Side-chain replacements in a minibinder against a laccase domain-containing protein

The target, a laccase domain-containing protein from Candidatus Enteromonas (possibly a single domain of it), had the sequence: MNEIEITNGALSVKTATRGNSIELGEEVEGYYASADTTKKLTIHSSDEVPLFFGIEGKLFGAAKIGFDEIQTKSLLASLRASLVAYGLNVKDIKATIGPCLTFSHCPVERKVIEKLLSDGYQAAAKRTDGVDFLDLPVFVLLELRRLGVEMENIKIGDYDTFENPDLLYSKLRGEKEENPSTASLS

The 65-residue minibinder began as: MVKIDRDPVRERFAELFKEPDSAEKMRRYLVEELGKSPSTRVQVDEEAGIVYLIIEGDAFEFDVR

A model of the two together, with the target as the first chain:
Amino acid sequence: MNEIEITNGALSVKTATRGNSIELGEEVEGYYASADTTKKLTIHSSDEVPLFFGIEGKLFGAAKIGFDEIQTKSLLASLRASLVAYGLNVKDIKATIGPCLTFSHCPVERKVIEKLLSDGYQAAAKRTDGVDFLDLPVFVLLELRRLGVEMENIKIGDYDTFENPDLLYSKLRGEKEENPSTASLS
Amino acid sequence: MVKIDRDPVRERFAELFKEPDSAEKMRRYLVEELGKSPSTRVQVDEEAGIVYLIIEGDAFEFDVR
């Protein structure tokens, strides 16, 4: 398998597998959204969340979601601002979450989890043997749902980056390489 | 999209929601009894009574209150 492909209507996301390559688009290191839906967008990530989203013909964007973005809820704020700026309906958004860590391999500090629990993110949190874990794709799912993205418009990759060493690089395993994910909206 | 018969699944989830270790019991129900993918994930918001289900890249939510 040279790539992992996740399709969500007109939104296509491809992630290169370990040692392989894919076509690269414009690099996104934080949050990007544009009415120009014709470009390809790329996130290089390891363990952190590569999120792609769009409305066919109207909006195309990407967000690399790491620990800072989770703590500040910057995804909610940025995507809401884009929808307002372009006059678009959140119910039309399609979103795809690429490979990242799940809660089995994402330990977090106690006060981070307490904040998330108080904010209603219980479904993304778990405590096992005195250690608090965060499920990154579920956290992003919950943020998208709170914004109003329809559940049927959200796709989540089935790949934990740490648990799939034959396919994906993981910073948690000490690897310096990143996994490129490239999206297009046709 | 993965095909799910939502009414019986919701009813079974509502029963399992009342039990300890509900998320794992729900996952086993889906995988072992309904034959869904072994990579199926279930997450439960116990306060809201909402079950989130991820199967083969598709996400579902069920209100089990």

The site on the target included helical residues (Gln122, Ala123, Val138, Leu141, Leu142, Arg145, Met151), a strand (Ile154 to Ile156) and loop residues (Thr102, Phe103, Gly120, Asp135, Asp158). The binder faced it mainly with three strands. All structures and effects on binding were computed, and none was measured. Each step was compared with the parent sequence, meaning the best design up to that point. Replacements always refer to binder residues.

Step 1. With Gln43→Val, predicted binding was about equal to that of the parent sequence. Gln43, in the binder's first strand, had packed against target Phe103, Ala123 and Val138 and formed a hydrogen bond with Asp135. Valine kept only the Ala123 and Val138 contacts, while binder Asp45 gained packing on Ala123. The hydrogen bond thus seemed dispensable, perhaps because a nonpolar side chain suited this largely nonpolar patch. Gln43 was retained.

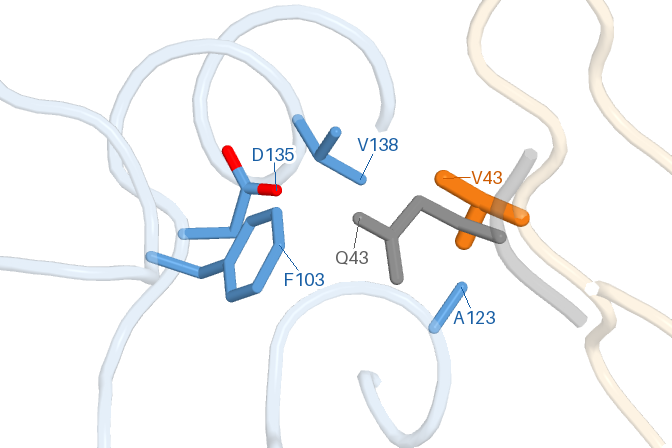
Gln43→Val, with the old side chain in gray, the new one in orange, and target Phe103, Ala123, Asp135 and Val138 in blue. Dashes in these pictures mark polar contacts in a single prediction; a bond that most other predictions lack is treated as absent in the text.

Step 2. For Ser39→Asp with Ala59→Leu, predicted binding deteriorated sharply. Ser39, in a loop, had only grazed target Asp158, and Ala59, in the third strand, had rested on Met151. The variant could not be placed reliably on the target. Repulsion between the aspartates and crowding by leucine were both plausible but could not be separated. Neither replacement was kept.

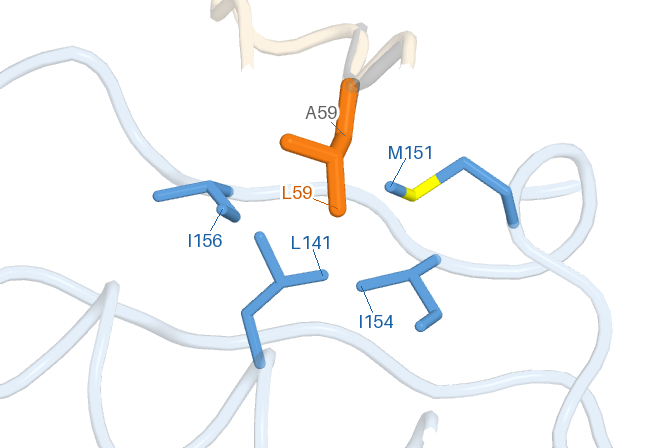
Ala59→Leu, laid onto the parent's pose, with target Leu141, Met151, Ile154 and Ile156.

Step 3. In the variant with Asp45→Leu and Phe60→Leu, the modelled association was far weaker than in the parent sequence, and both were discarded. Asp45, in the first strand, had brushed target Gly120, Gln122 and Ala123, and Phe60, in the third, had brushed Met151. No dependable complex emerged. Such marginal contacts did not explain the loss, although Phe60 may have supported the binder's own fold.

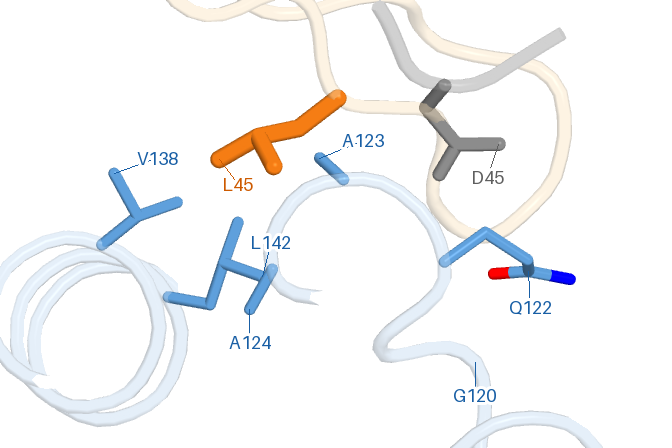
Asp45→Leu, superimposed on the parent's pose, with target Gly120, Gln122, Ala123, Ala124, Val138 and Leu142.

Step 4. After Gln43→Glu, binding was expected to decrease. The binder's position became uncertain, leaving no clear counterpart to the glutamine's packing and hydrogen bond. Glutamate is similar in shape but negatively charged, and it cannot ordinarily donate a hydrogen bond to target Asp135. Since valine had been tolerated, the charge was a likelier cause than the missing bond. The parent sequence stood.

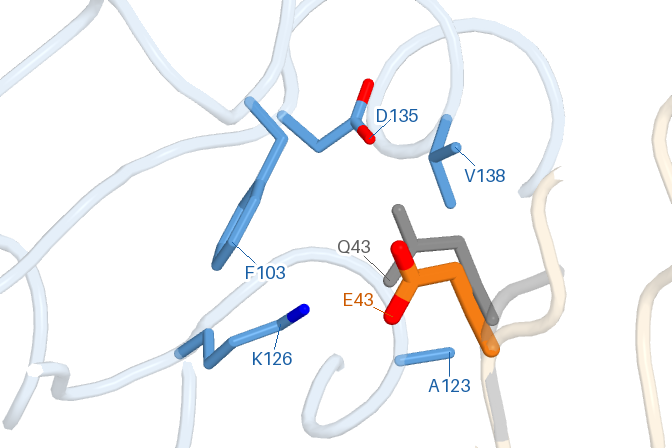
Gln43→Glu beside target Phe103, Ala123, Lys126, Asp135 and Val138.

Step 5. The binder bearing Asp45→His underperformed the parent sequence in the prediction and was set aside. The aspartate's light contacts around target Gln122 gave way to a poorly defined complex. A bulky ring may have fitted badly so close to the target helix, but the contacts established no cause.

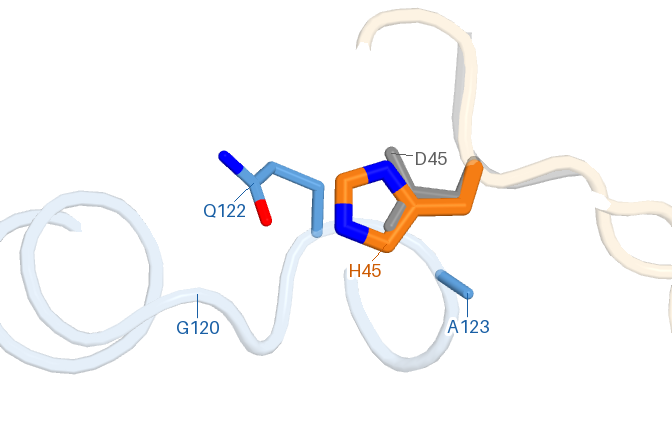
Asp45→His near target Gly120, Gln122 and Ala123.

Step 6. Introducing Val44→Tyr produced essentially no change in predicted binding. Both residues, in the first strand, barely reached target Gln122 and Ala123. Neighboring side chains in a strand point to opposite faces, so position 44 probably pointed away from the patch engaged by position 43. Valine stayed.

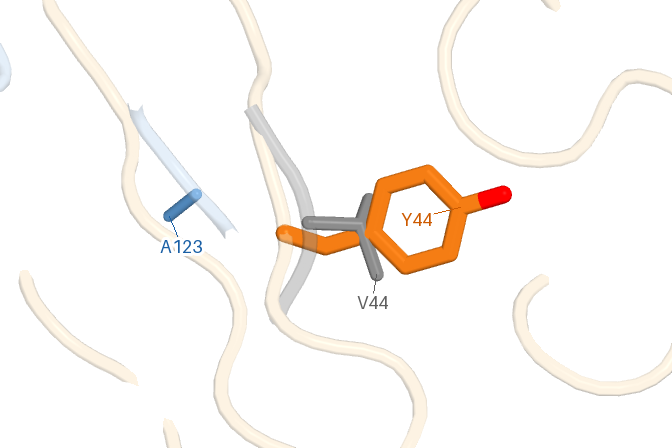
Val44→Tyr near target Ala123.

Step 7. With Asp7→Arg and Ala59→Leu, predicted binding was far worse than that of the parent sequence, and the pair was rejected. Asp7, in the first helix, had made no steady target contact, whereas Ala59 had packed on Met151. The variant had no well-defined placement. Suspicion fell on the leucine, shared with step 2, although it was never tested alone.

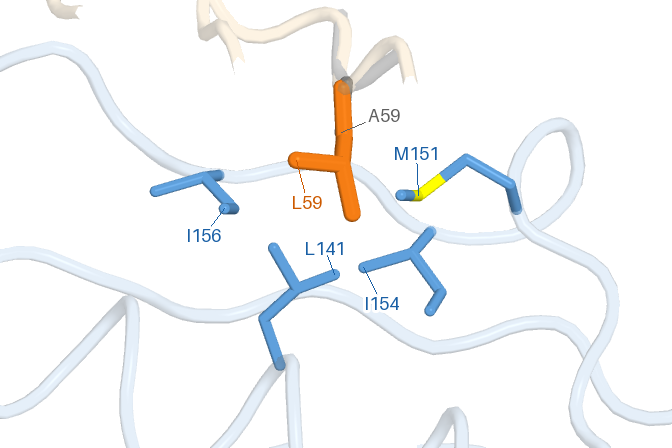
Ala59→Leu, overlaid on the parent's pose, with target Leu141, Met151, Ile154 and Ile156.

Step 8. For Val44→Ile, predicted binding improved, and the variant became the parent sequence. Isoleucine touched target Gln122 and Ala123 as lightly as valine had, so the contacts did not explain the gain. It may have steadied the binder's sheet by keeping valine's strand-favoring β-branch while adding a little bulk, a combination that tyrosine lacked.

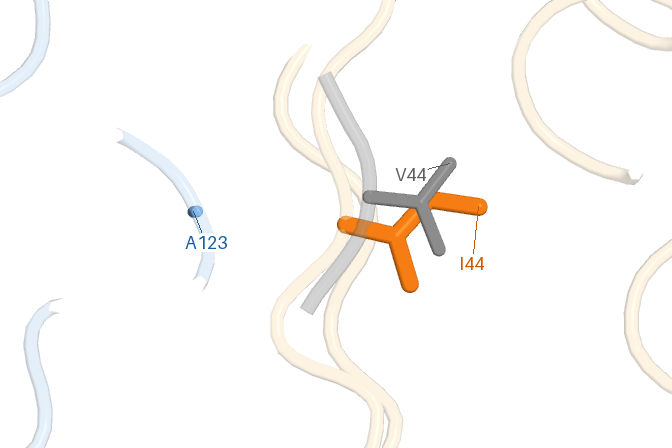
Val44→Ile near target Ala123.

Step 9. In the Glu61→Met variant, the computed interaction was much weaker than in the parent sequence. Glu61, in the third strand, had formed a salt bridge with target Arg145 and packed on Met151. Methionine could in principle pack similarly but could not pair with arginine, and the model found no convincing arrangement. The charge therefore appeared important, and Glu61 was retained.

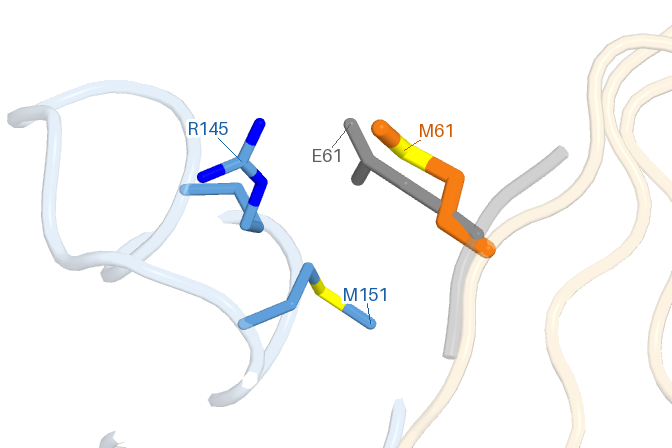
Glu61→Met with target Arg145 and Met151.

Step 10. After Met1→Val, binding was expected to decline. Met1, at the binder's amino terminus, had lain against target Glu152, whereas valine made no lasting contact. The shorter side chain presumably lacked the reach, and methionine was kept.

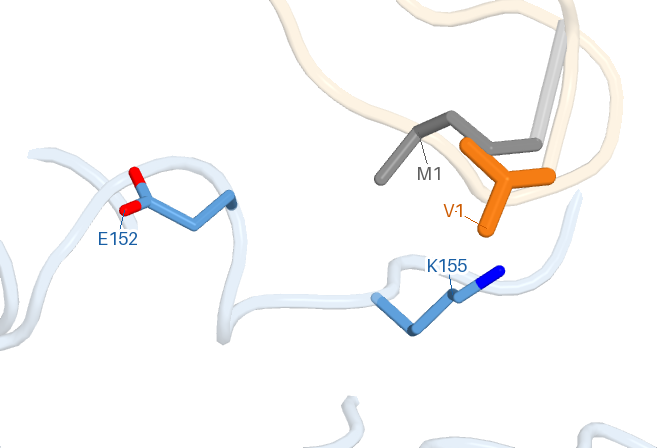
Met1→Val near target Glu152 and Lys155.

Step 11. The binder bearing Asp7→Arg and Ala59→Leu, now alongside Ile44, fell far short of the parent sequence in the prediction. As in step 7, a residue without steady target contact and one resting on Met151 were replaced together, and the docking became unreliable. Ile44 did not rescue the pair, which was dropped.

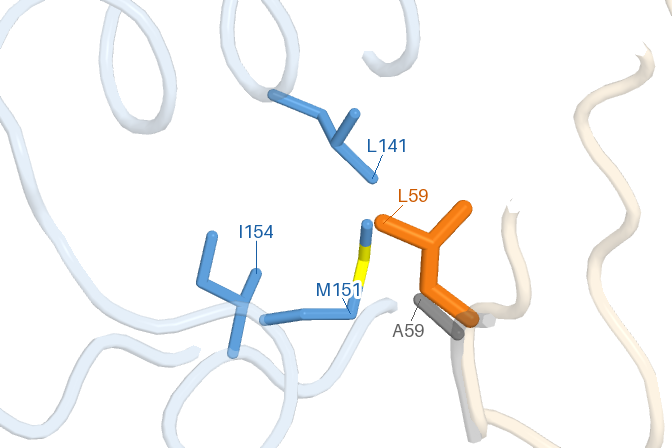
Ala59→Leu with target Leu141, Met151 and Ile154.

Step 12. Combining Arg41→Leu with Tyr52→Val resulted in a large predicted loss of binding. Arg41, in the first strand, had formed salt bridges with target Asp135 and Asp158. Tyr52, in the second, had packed on Ala123, Leu142 and Met151. With both the positive charge and the broad ring gone, no credible complex was obtained. Either loss could have been responsible, and both original residues stayed.

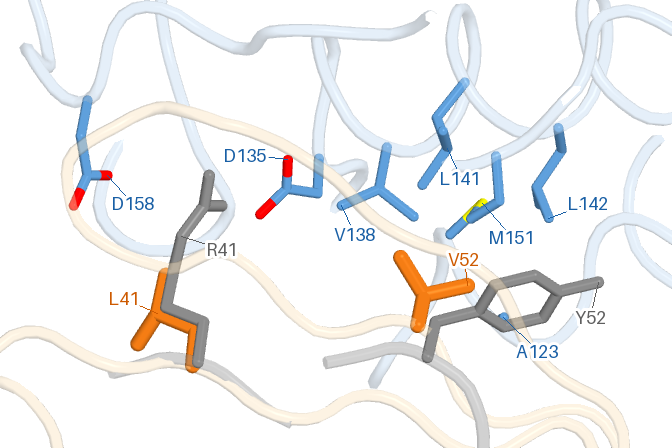
Arg41→Leu and Tyr52→Val, laid onto the parent's pose, with target Ala123, Asp135, Val138, Leu141, Leu142, Met151 and Asp158.

Step 13. With Gln43→Glu, this time in the Ile44 background, predicted binding was far worse than that of the parent sequence. A glutamine that had packed on the target and bonded to Asp135 again gave way to an unresolved interface. This supported the inference that a carboxylate was unwelcome beside Asp135, and the replacement was rejected.

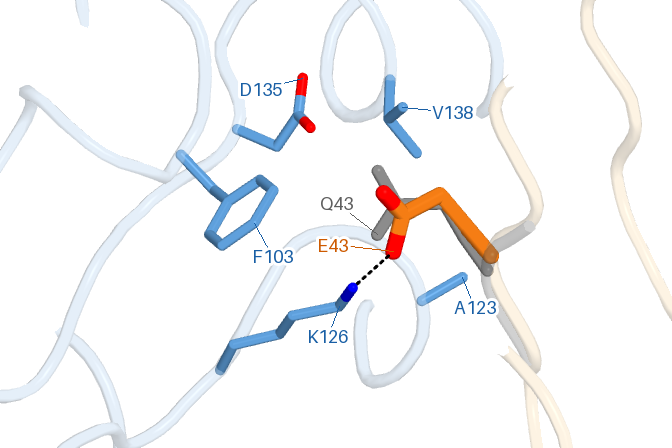
Gln43→Glu with target Phe103, Ala123, Lys126, Asp135 and Val138.

Step 14. For Tyr52→His, predicted binding deteriorated greatly, and the binder had no settled position. Histidine's smaller, more polar ring was probably a poor cover for target Ala123, Leu142 and Met151. This single replacement suggested that losing tyrosine could have sufficed in step 12 as well. Tyr52 was retained.

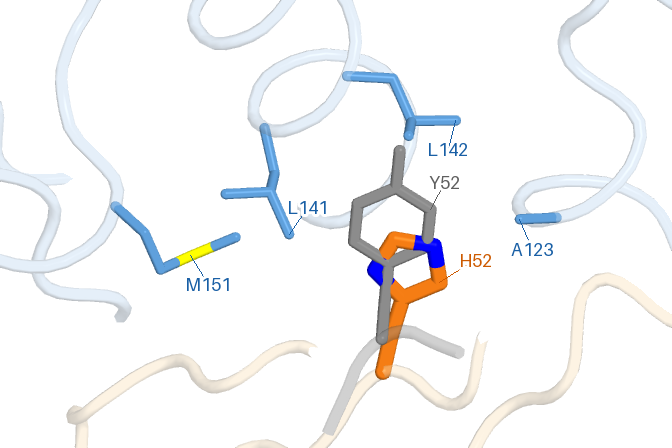
Tyr52→His with target Ala123, Leu141, Leu142 and Met151.

Step 15. In the Ala59→Pro variant, the modelled association was stronger, and this became the parent sequence. Alanine had packed on target Met151 alone, while proline also reached Leu141 and Ile154. Its compact ring apparently filled a nonpolar recess that the longer leucine may have overfilled, and it may also have stiffened the backbone.

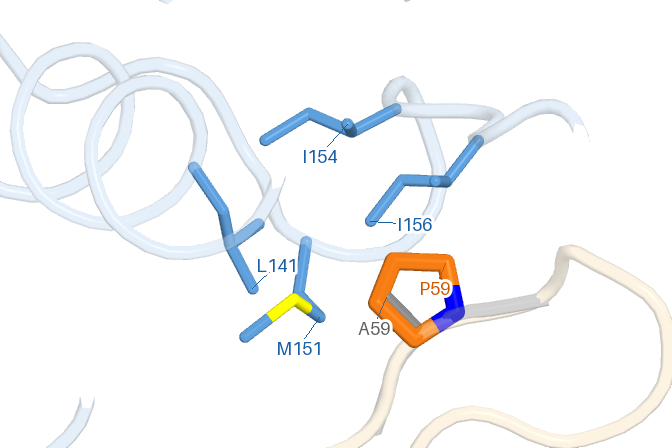
Ala59→Pro with target Leu141, Met151, Ile154 and Ile156.

Step 16. After Gln43→Phe with Glu47→Asp, binding was expected to increase, and both were carried forward. In this parent, Gln43 had packed on target Phe103 and Val138 and bonded to Asp135. Phenylalanine gave up the hydrogen bond but covered Ala123 too, consistent with a nonpolar patch. In the nearby loop, Glu47 had by then only skimmed target Gln122, whereas Asp47 formed a hydrogen bond with it. Binder Arg41 also regained a salt bridge with Asp158, and binder Ile54 gained packing on that residue. Neither replacement could be credited alone.

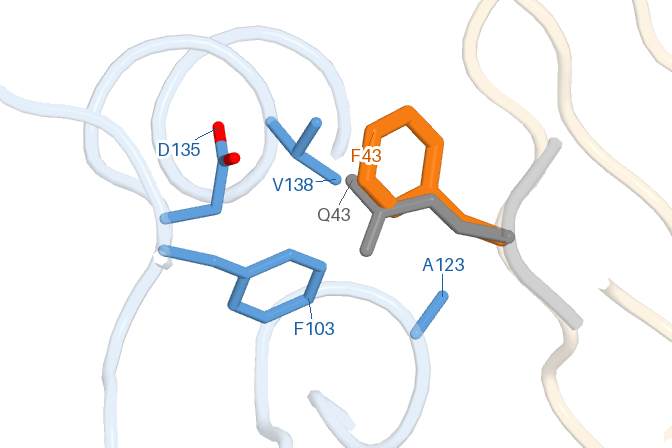
Gln43→Phe with target Phe103, Ala123, Asp135 and Val138.

The best design combined Gln43→Phe, Val44→Ile, Glu47→Asp and Ala59→Pro. It was predicted to bind far better than the starting design, with a confidently modelled interface, and its sequence was: MVKIDRDPVRERFAELFKEPDSAEKMRRYLVEELGKSPSTRVFIDEDAGIVYLIIEGDPFEFDVR

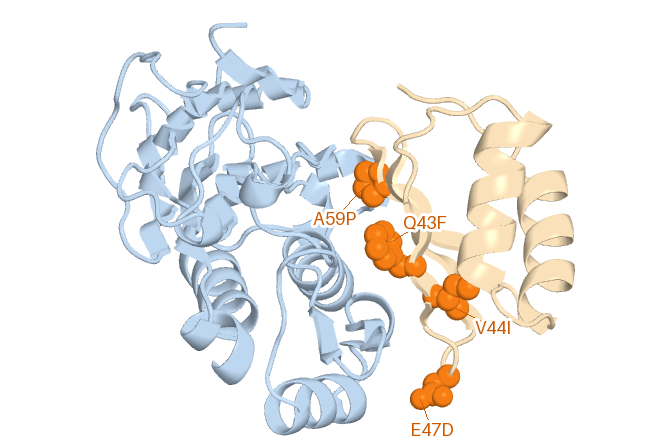
The final complex, with the target in pale blue, the binder in pale orange, and side chains that differ from the start as orange spheres.

For this target, the predictions favored a nonpolar center flanked by complementary charges. The center called for a large aromatic residue at binder position 52, against target Ala123, Leu142 and Met151, and a compact proline at 59, against Leu141, Met151 and Ile154. Position 43 took an uncharged side chain, with phenylalanine over Phe103, Ala123 and Val138 in the best design. Around these, binder Glu61 paired with target Arg145, Arg41 with Asp135 and Asp158, and Asp47 with Gln122. Binder Ile54 and the Gly57 backbone engaged target Ile156, and Asp58 paired with Lys155, although these were never varied. Isoleucine was preferred at 44 and methionine at 1. The predictions disfavored a negative charge at 43, histidine at 45, a smaller ring at 52 and loss of the charge at 61, as well as every combination that included leucine at 59.